# Mutating a nanobody against a ribonuclease P protein

The target was the ribonuclease P protein component from unclassified Candidatus Latescibacteria.

Target sequence: MKGTLRSQRDIRRVLSEGNRKRGKTLDIRYRRAEQVRMAILVGRKHGNAVRRNRIKRRLREVWRKKRPYLSGTWEVLILPQRTARNGSVSQWDEELSDLLKSAGLMERNMVLRSP

Starting nanobody, numbered sequentially along the chain: QVQLQESGGGLVQPGGSLRLSCAASGTNVRIDSMGWYRQAPGKERELVASIVNEKGFLYAESVEGRFTISRDNVKNTLYLQMNSLKPEDTAMYYCRDREYGSWGQGTQVTVSS

A model of the two together, with the target as the first chain:
């Protein structure tokens, strides 16, 4: 998938050098970069590989909706907390918007038009 | 490596129109990840319009209904049609590859009474 942080080195750099915002069920880490890349880090506490991949897929769709509104180029890590296991896509959508806005990563006052 | 060249700026009266072009060249050019920004004197760069994947277009509220972003995938060119121009639209306009963060050189738009 285009725009994914895949390198362990790059992920560790965001964790060690990046800024943090923490929500009720999602935690984000972010740093300014040359291109937009994102990864979702789902720990073992969320279940087996099938369950973790489902969480990743759902959060990736939420991210896809936010990406057009990003203000600049950032590497972003999304880390669901234990409290996220019962979350819905709509709850994650709202929470991720709030986190990105509070971090100053979102464009403001924009209108989406369909072709 | 992507190279961007903006053109089409100039001096125009309020109510007038301009069409900006951004020619993209180089390897891995992807018009569908590009947009237009502007920077007025003493202000930060702000997003004006961008392509949102295949699903639509994003516009600043201040230009919605007056500006139209478009593209020509054959020519790898991004356009911004600016109608009903106002003095507050005066700025340096830049195209940008939003995925890789590349900037063009900019083209000046001046709307003066």
């Amino acid at each position: 998938m285009k725009g994914t942080l895949r390198s362990q080195r790059d992920i560790r750099r965001v964790l060690s050098e990046g800024n943090r915002k923490r929500g009720k069920t999602l935690d984000i880490r972010y740093r300014r970069a040359e291109q937009v890349r994102m990864a979702i880090l789902v720990g073992r506490k969320h279940g087996n590989a099938v369950r973790r991949n489902r969480i990743k897929r759902r959060l990736r769709e939420v991210w896809r909706k936010k990406r057009p509104y990003l203000s600049g180029t950032w590497e972003v890590l999304i880390l669901p907390q234990r409290t996220a296991r019962n979350g819905s896509v709509s709850q994650w959508d709202e929470e991720l918007s709030d986190l990105l806005k509070s971090a100053g990563l979102m464009e403001r006052n924009m209108v989406l038009r369909s072709p | 490596q992507v190279q961007l060249q903006e053109s089409g700026g100039g001096l125009v009266q309020p109510g007038g129109s301009l069409r900006l072009s951004c020619a993209a060249s180089g390897t891995n050019v992807r018009i569908d990840s590009m947009g237009w920004y502007r920077q007025a004197p003493g202000k930060e760069r702000e997003l004006v319009a961008s392509i949102v994947n295949e699903k639509g277009f994003l516009y600043a509220e201040s230009v919605e209904g007056r500006f139209t972003i478009s593209r020509d995938n054959v020519k790898n060119t991004l356009y911004l049609q600016m109608n009903s121009l106002k003095p507050e639209d005066t700025a340096m306009y830049y195209c940008r590859d939003r995925e890789y963060g590349s900037w063009g050189q900019g083209t000046q738009v001046t709307v003066s009474s």

All structures and binding outcomes here were computed by a model, not measured.

(1) The G56Q/F57D/G101F variant was predicted to bind more avidly than the starting design. In CDR2, Q56 packed on target L112, while D57 kept a backbone hydrogen bond with target R113 but lost the old ring's contact with P115. In CDR3, F101 packed on target E34 and hydrogen-bonded to its backbone. Replacing barely engaged glycines probably added useful surface, although binder R98 lost its hydrogen bond to target P68. This variant became the reference, the best design so far and the base for further mutations.

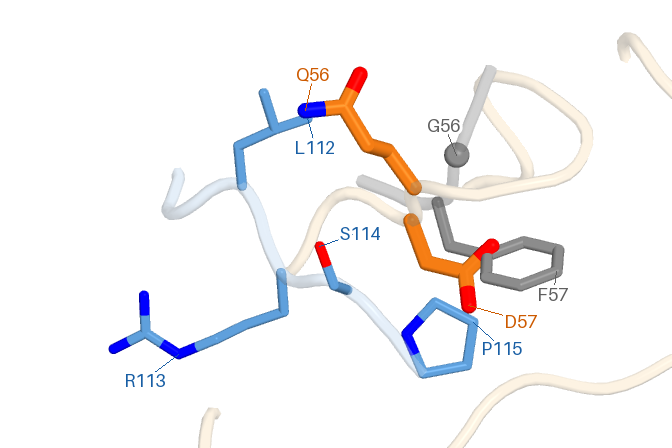
F57D and G56Q beside target L112, R113, S114 and P115, with old side chains gray, new ones orange and target residues blue. Throughout, dashed lines are the polar contacts of just the one model drawn; the text goes by what most predictions agree on, which may be fewer bonds.

(2) Y59E/Y100E/F101P was a worse predicted binder than the reference. Y59 in CDR2 had paired its backbone with target V111 and packed on R113, while Y100 and F101 had rested on target Q35 and E34. The variant had no reliable pose, but it lacked all these rings, and proline cannot donate a backbone hydrogen bond.

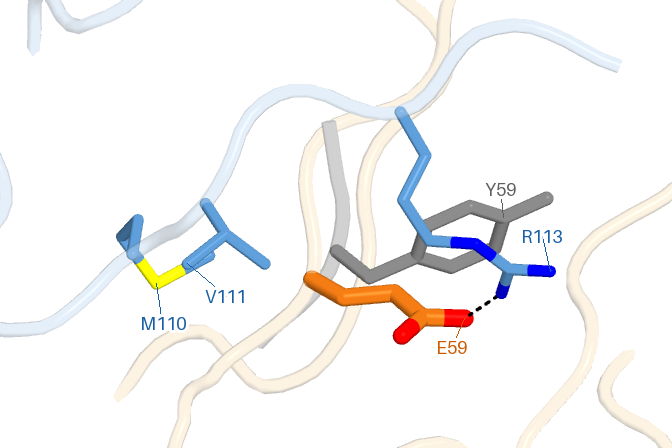
Y59E with target M110, V111 and R113.

(3) After D57Y, the binder was expected to hold on about as tightly as the reference. Tyrosine kept the backbone bond with target R113 and restored packing on P115. That ring contact apparently added little on balance, and the reference stayed unchanged.

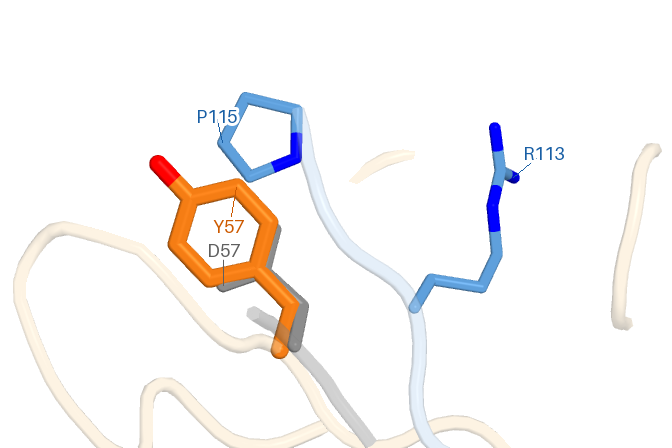
D57Y with target R113 and P115.

(4) For L58V/Y59H, the predicted strength of binding shrank. Binder L58 had nestled against target Y69, M110 and L112, a hydrophobic patch well suited to leucine. Valine is shorter and histidine is smaller and more polar than tyrosine, so either could have loosened the CDR2 fit, but no dependable pose emerged to check.

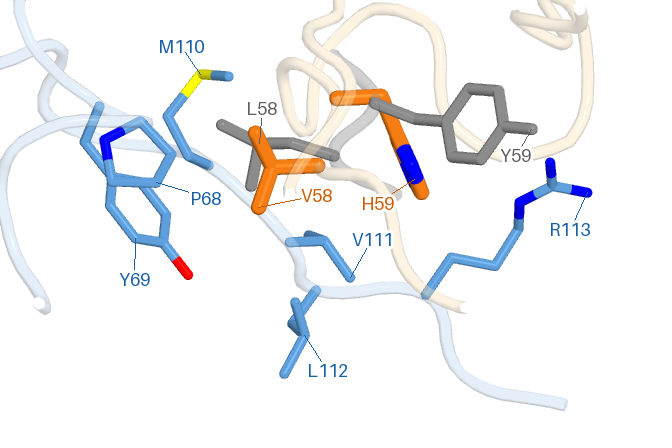
L58V and Y59H with target P68, Y69, M110, V111, L112 and R113.

(5) Y59N/R96Y was predicted to bind far less avidly than the reference. It removed the ring lying on target R113 and a CDR3 arginine that had only grazed target G72 and T73. The model could not place the variant with confidence, leaving the cause open.

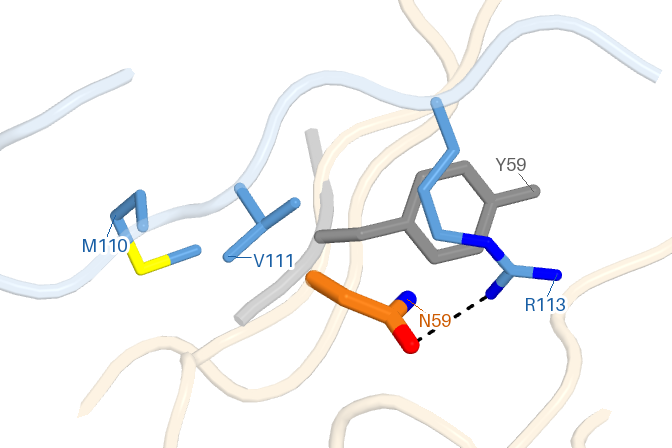
Y59N with target M110, V111 and R113.

(6) Q56Y/Y59F/R98M was a much worse binder than the reference in the prediction. The original residues had packed on target L112, R113 and P68, respectively. Each replacement was less polar, yet no convincing pose resulted, so added hydrophobicity was evidently not enough.

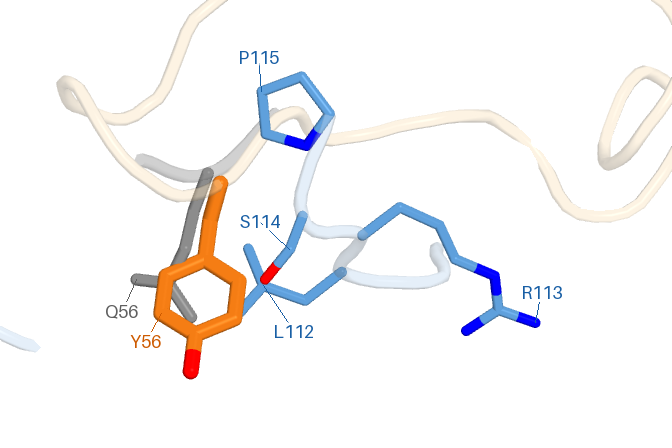
Q56Y, laid onto the earlier design's pose, with target L112, R113, S114 and P115.

(7) After Y59V/R98Y/Y100T, the modelled hold on the target was far looser than the reference's. Small branched side chains replaced the rings on target R113 and Q35, and a ring replaced the flexible arginine on P68. The pose was again uncertain. Y59 had changed in every losing variant so far, though never alone.

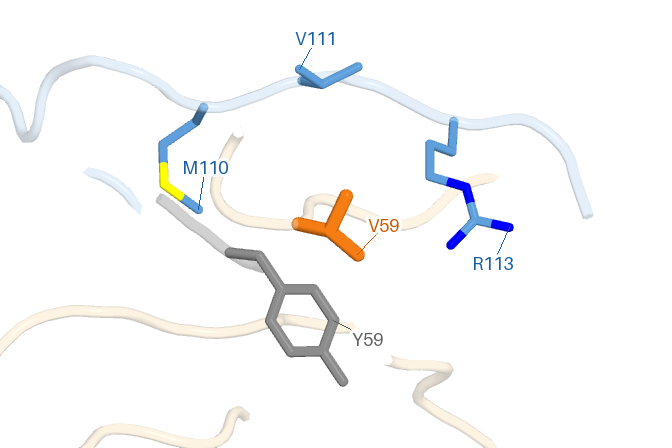
Y59V with target M110, V111 and R113.

(8) For D57Y/R98K/E99N, the computed strength of binding grew. Y57 again packed on target P115, and K98 only brushed the region around P68. E99 had formed a backbone bond with target V36 and a salt bridge with R67, whereas N99 hydrogen-bonded to and packed on T73. Binder Q56 and Y100 lost their packing, but binder R30 no longer sat near the like-charged target K2. Since D57Y alone had been neutral, the gain probably involved the CDR3 mutations. This became the reference.

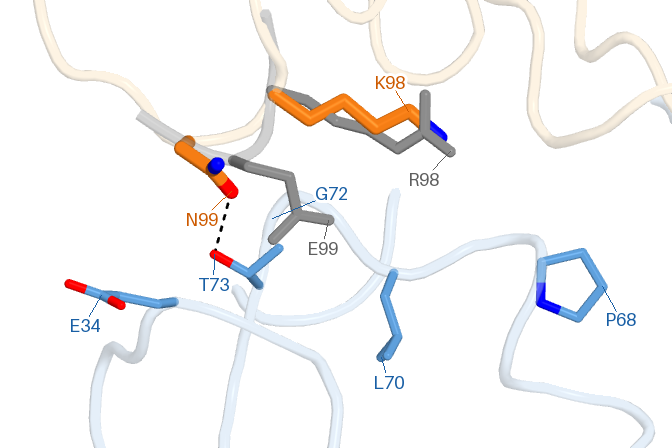
E99N and R98K, with the old binder laid onto the new pose, near target E34, P68, L70, G72 and T73.

(9) V52L was predicted to bind far less avidly than the reference. This CDR2 valine had packed on target P68, but leucine met Y69 instead and the pose shifted. Binder K98 picked up P68, while binder L47 lost its packing on target E107, and N99 its packing on T73. As a lone mutation, it suggested that the site had little room for a longer side chain.

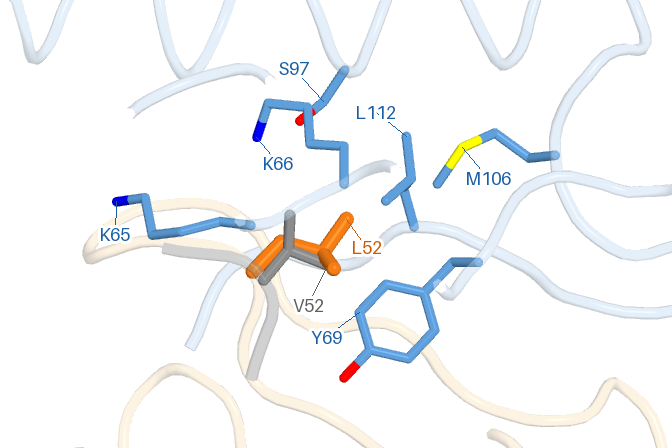
V52L, with the old binder laid onto the new pose, near target K65, K66, Y69, S97, M106 and L112.

(10) D32I/S33N was a better predicted binder than the reference. Neither CDR1 position had touched the target steadily, and afterwards only N33 grazed target T73. Elsewhere, framework Y37 gained a hydrogen bond and packing with target E107, and Q56 settled on P68, although N99 lost its packing on T73. The benefit therefore seemed indirect, perhaps through a change in how the loops sat. Both mutations were carried forward.

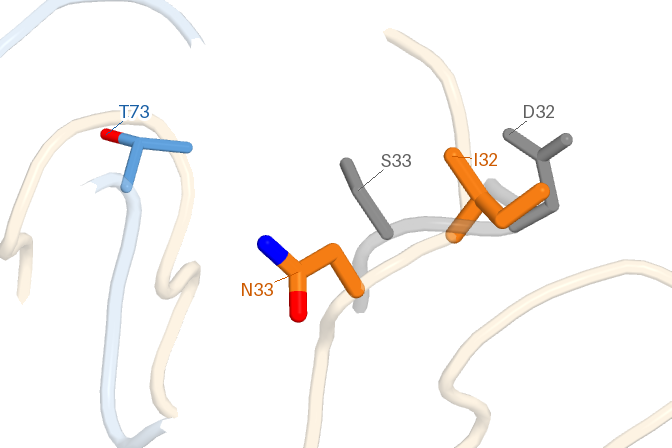
S33N and D32I with target T73.

(11) After E54Q/L58I/Y59H, the binder was expected to hold on more loosely than the reference. Position 54 lost a marginal contact with target P115, and I58 still covered the hydrophobic patch. H59 kept the backbone bond with target V111 but packed there instead of on R113, which binder Y57 took up. Despite some new CDR3 contacts, binder Y37, Q56 and E64 lost packing on target E107, P68 and V111, respectively, which may explain the decline.

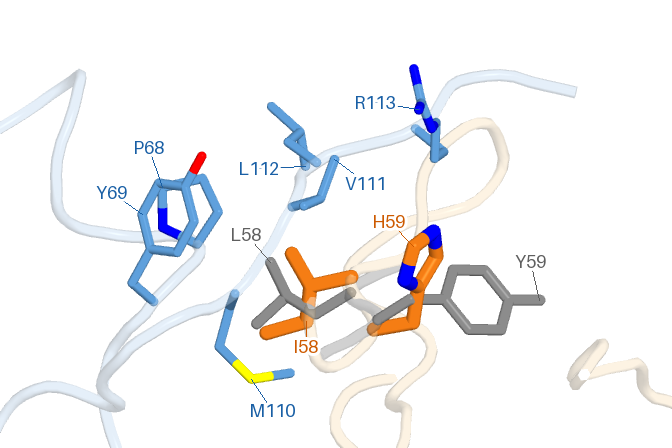
L58I and Y59H with target P68, Y69, M110, V111, L112 and R113.

(12) For Y57M/Y59F/R96L, the predicted strength of binding shrank sharply. M57 and F59 preserved the old contacts, but L96 lost the arginine's hydrogen bond to the backbone of target S71. Binder K98 gained a bond to target L70, while packing by Y37 on E107, Q56 on P68 and F101 on W74 disappeared. R96L was a plausible culprit, though it was not isolated.

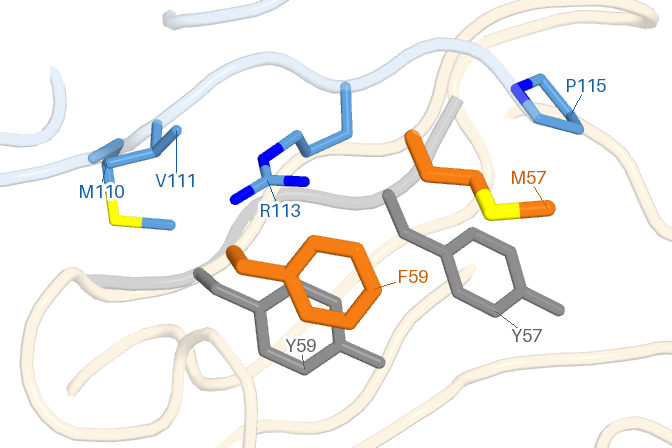
Y57M and Y59F with target M110, V111, R113 and P115.

(13) Y57N/L58M/R96E was predicted to bind far less avidly than the reference. It removed the ring on target P115, changed the side chain in the hydrophobic patch, and put an acid where arginine had donated a hydrogen bond to target S71. Without a trustworthy pose, these effects could not be separated.

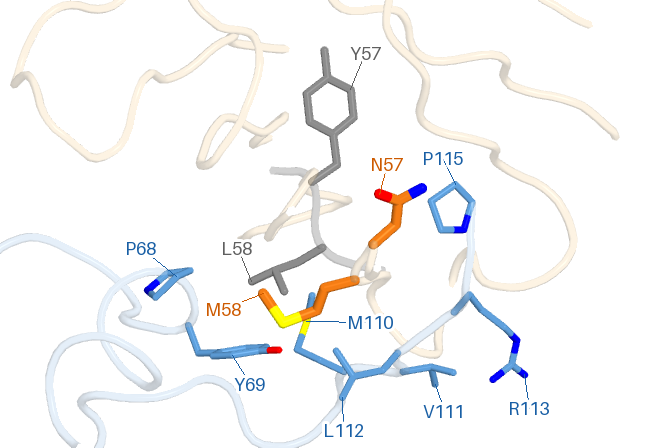
L58M and Y57N with target P68, Y69, M110, V111, L112, R113 and P115.

(14) V52M/E54V/F101V was a much worse modelled binder than the reference. M52 reached target Y69 as well as P68, echoing V52L, and V54 remained peripheral. By this stage F101 lay against target R32, G72, T73 and W74, whereas the smaller valine kept only T73 and engaged E34. Binder K98 and N99 found new hydrogen bonds, but R96 lost its own, and Y37 and Q56 lost packing. Crowding at 52 and the missing ring may both have mattered.

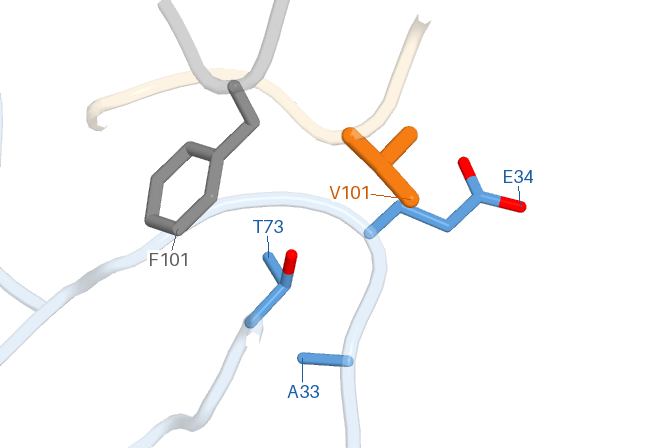
F101V, with the old binder laid onto the new pose, near target A33, E34 and T73.

(15) After K98R/F101D, the predicted hold was looser than the reference's. R98 kept the lysine's packing on target S71 and salt bridge with E107, and added hydrogen bonds to the L70 and S71 backbone. D101 traded the ring's broad packing for a salt bridge with target R32. Binder R96 also came near that like charge, and Y37 lost its packing on E107. The new polar contacts apparently could not repay these losses.

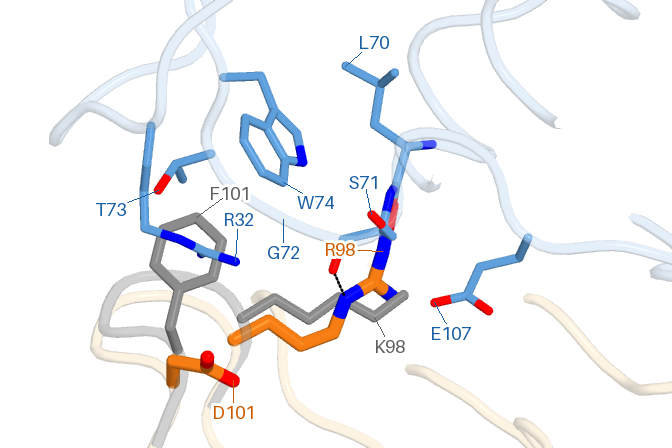
K98R and F101D with target R32, L70, S71, G72, T73, W74 and E107.

(16) For Q56N/R96K/K98L, the computed strength of binding fell steeply. The variant shortened the side chain lying on target P68 and L112, replaced the arginine bonded to S71, and removed the charge paired with E107. Any of these could have hurt, and the pose was too uncertain to say which.

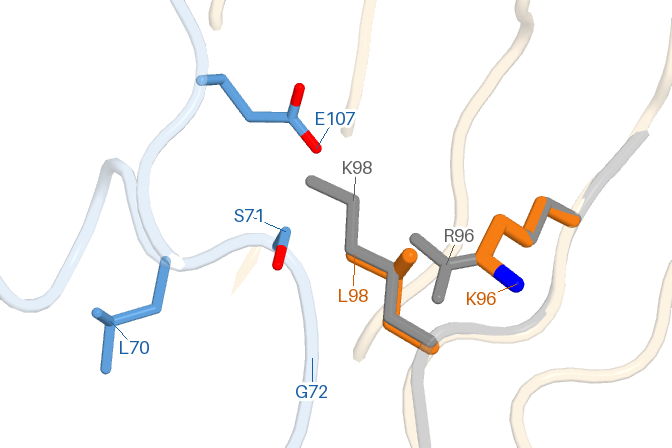
K98L and R96K, laid onto the earlier design's pose, with target L70, S71, G72 and E107.

(17) Y100R was predicted to bind more avidly than the reference. Neither residue at this CDR3 position made steady contact with the target. Neighboring N99 regained its packing on target T73, although R96 moved near the like-charged target R32. The contacts did not fully explain the gain, which may have come from repositioning the loop. The mutation was kept.

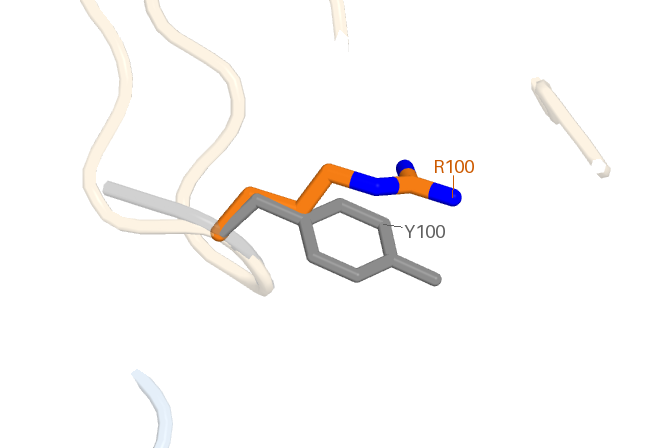
Y100R, with no target residue close enough to be drawn.

The best design overall was this last variant, carrying D32I/S33N/G56Q/F57Y/R98K/E99N/Y100R/G101F relative to the start. It was predicted to bind far better than the starting nanobody, with a confidently modelled interface.

Final sequence: QVQLQESGGGLVQPGGSLRLSCAASGTNVRIINMGWYRQAPGKERELVASIVNEKQYLYAESVEGRFTISRDNVKNTLYLQMNSLKPEDTAMYYCRDKNRFSWGQGTQVTVSS

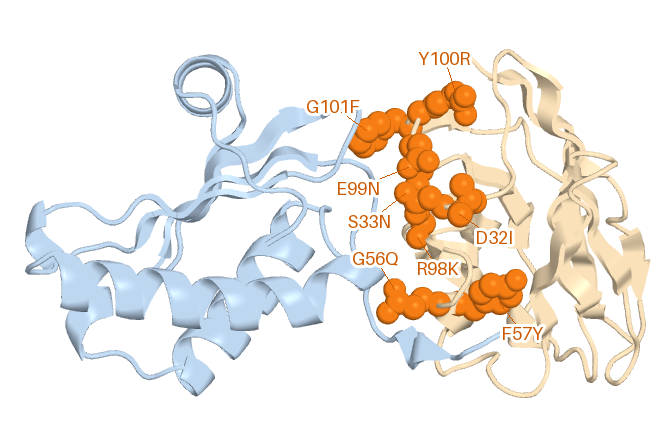
The final complex, with the target pale blue, the binder pale orange and side chains that differ from the start as orange spheres.

For this target, the predictions favored a binder whose Y57, Y59 and E61 paired their backbones with target R113, V111 and N109. Around that pairing, they favored leucine at binder 58 on the Y69, M110 and L112 patch, tyrosine at 59, a small valine at 52 and glutamine at 56, while 57 was more tolerant. The framework contributed too, with L47 and A60 on target M110, Y37 hydrogen-bonded to E107 and E64 paired with R113.

In CDR3, the predictions favored arginine at 96 and lysine at 98 beside target S71, asparagine at 99 on T73, and an aromatic ring at 101 against R32 and W74. I32, N33 and R100 seemed to help indirectly. The changes to avoid were lengthening V52 and replacing L58, Y59, R96 or F101, although only V52L was tested alone, so the other cautions rest on combined mutations.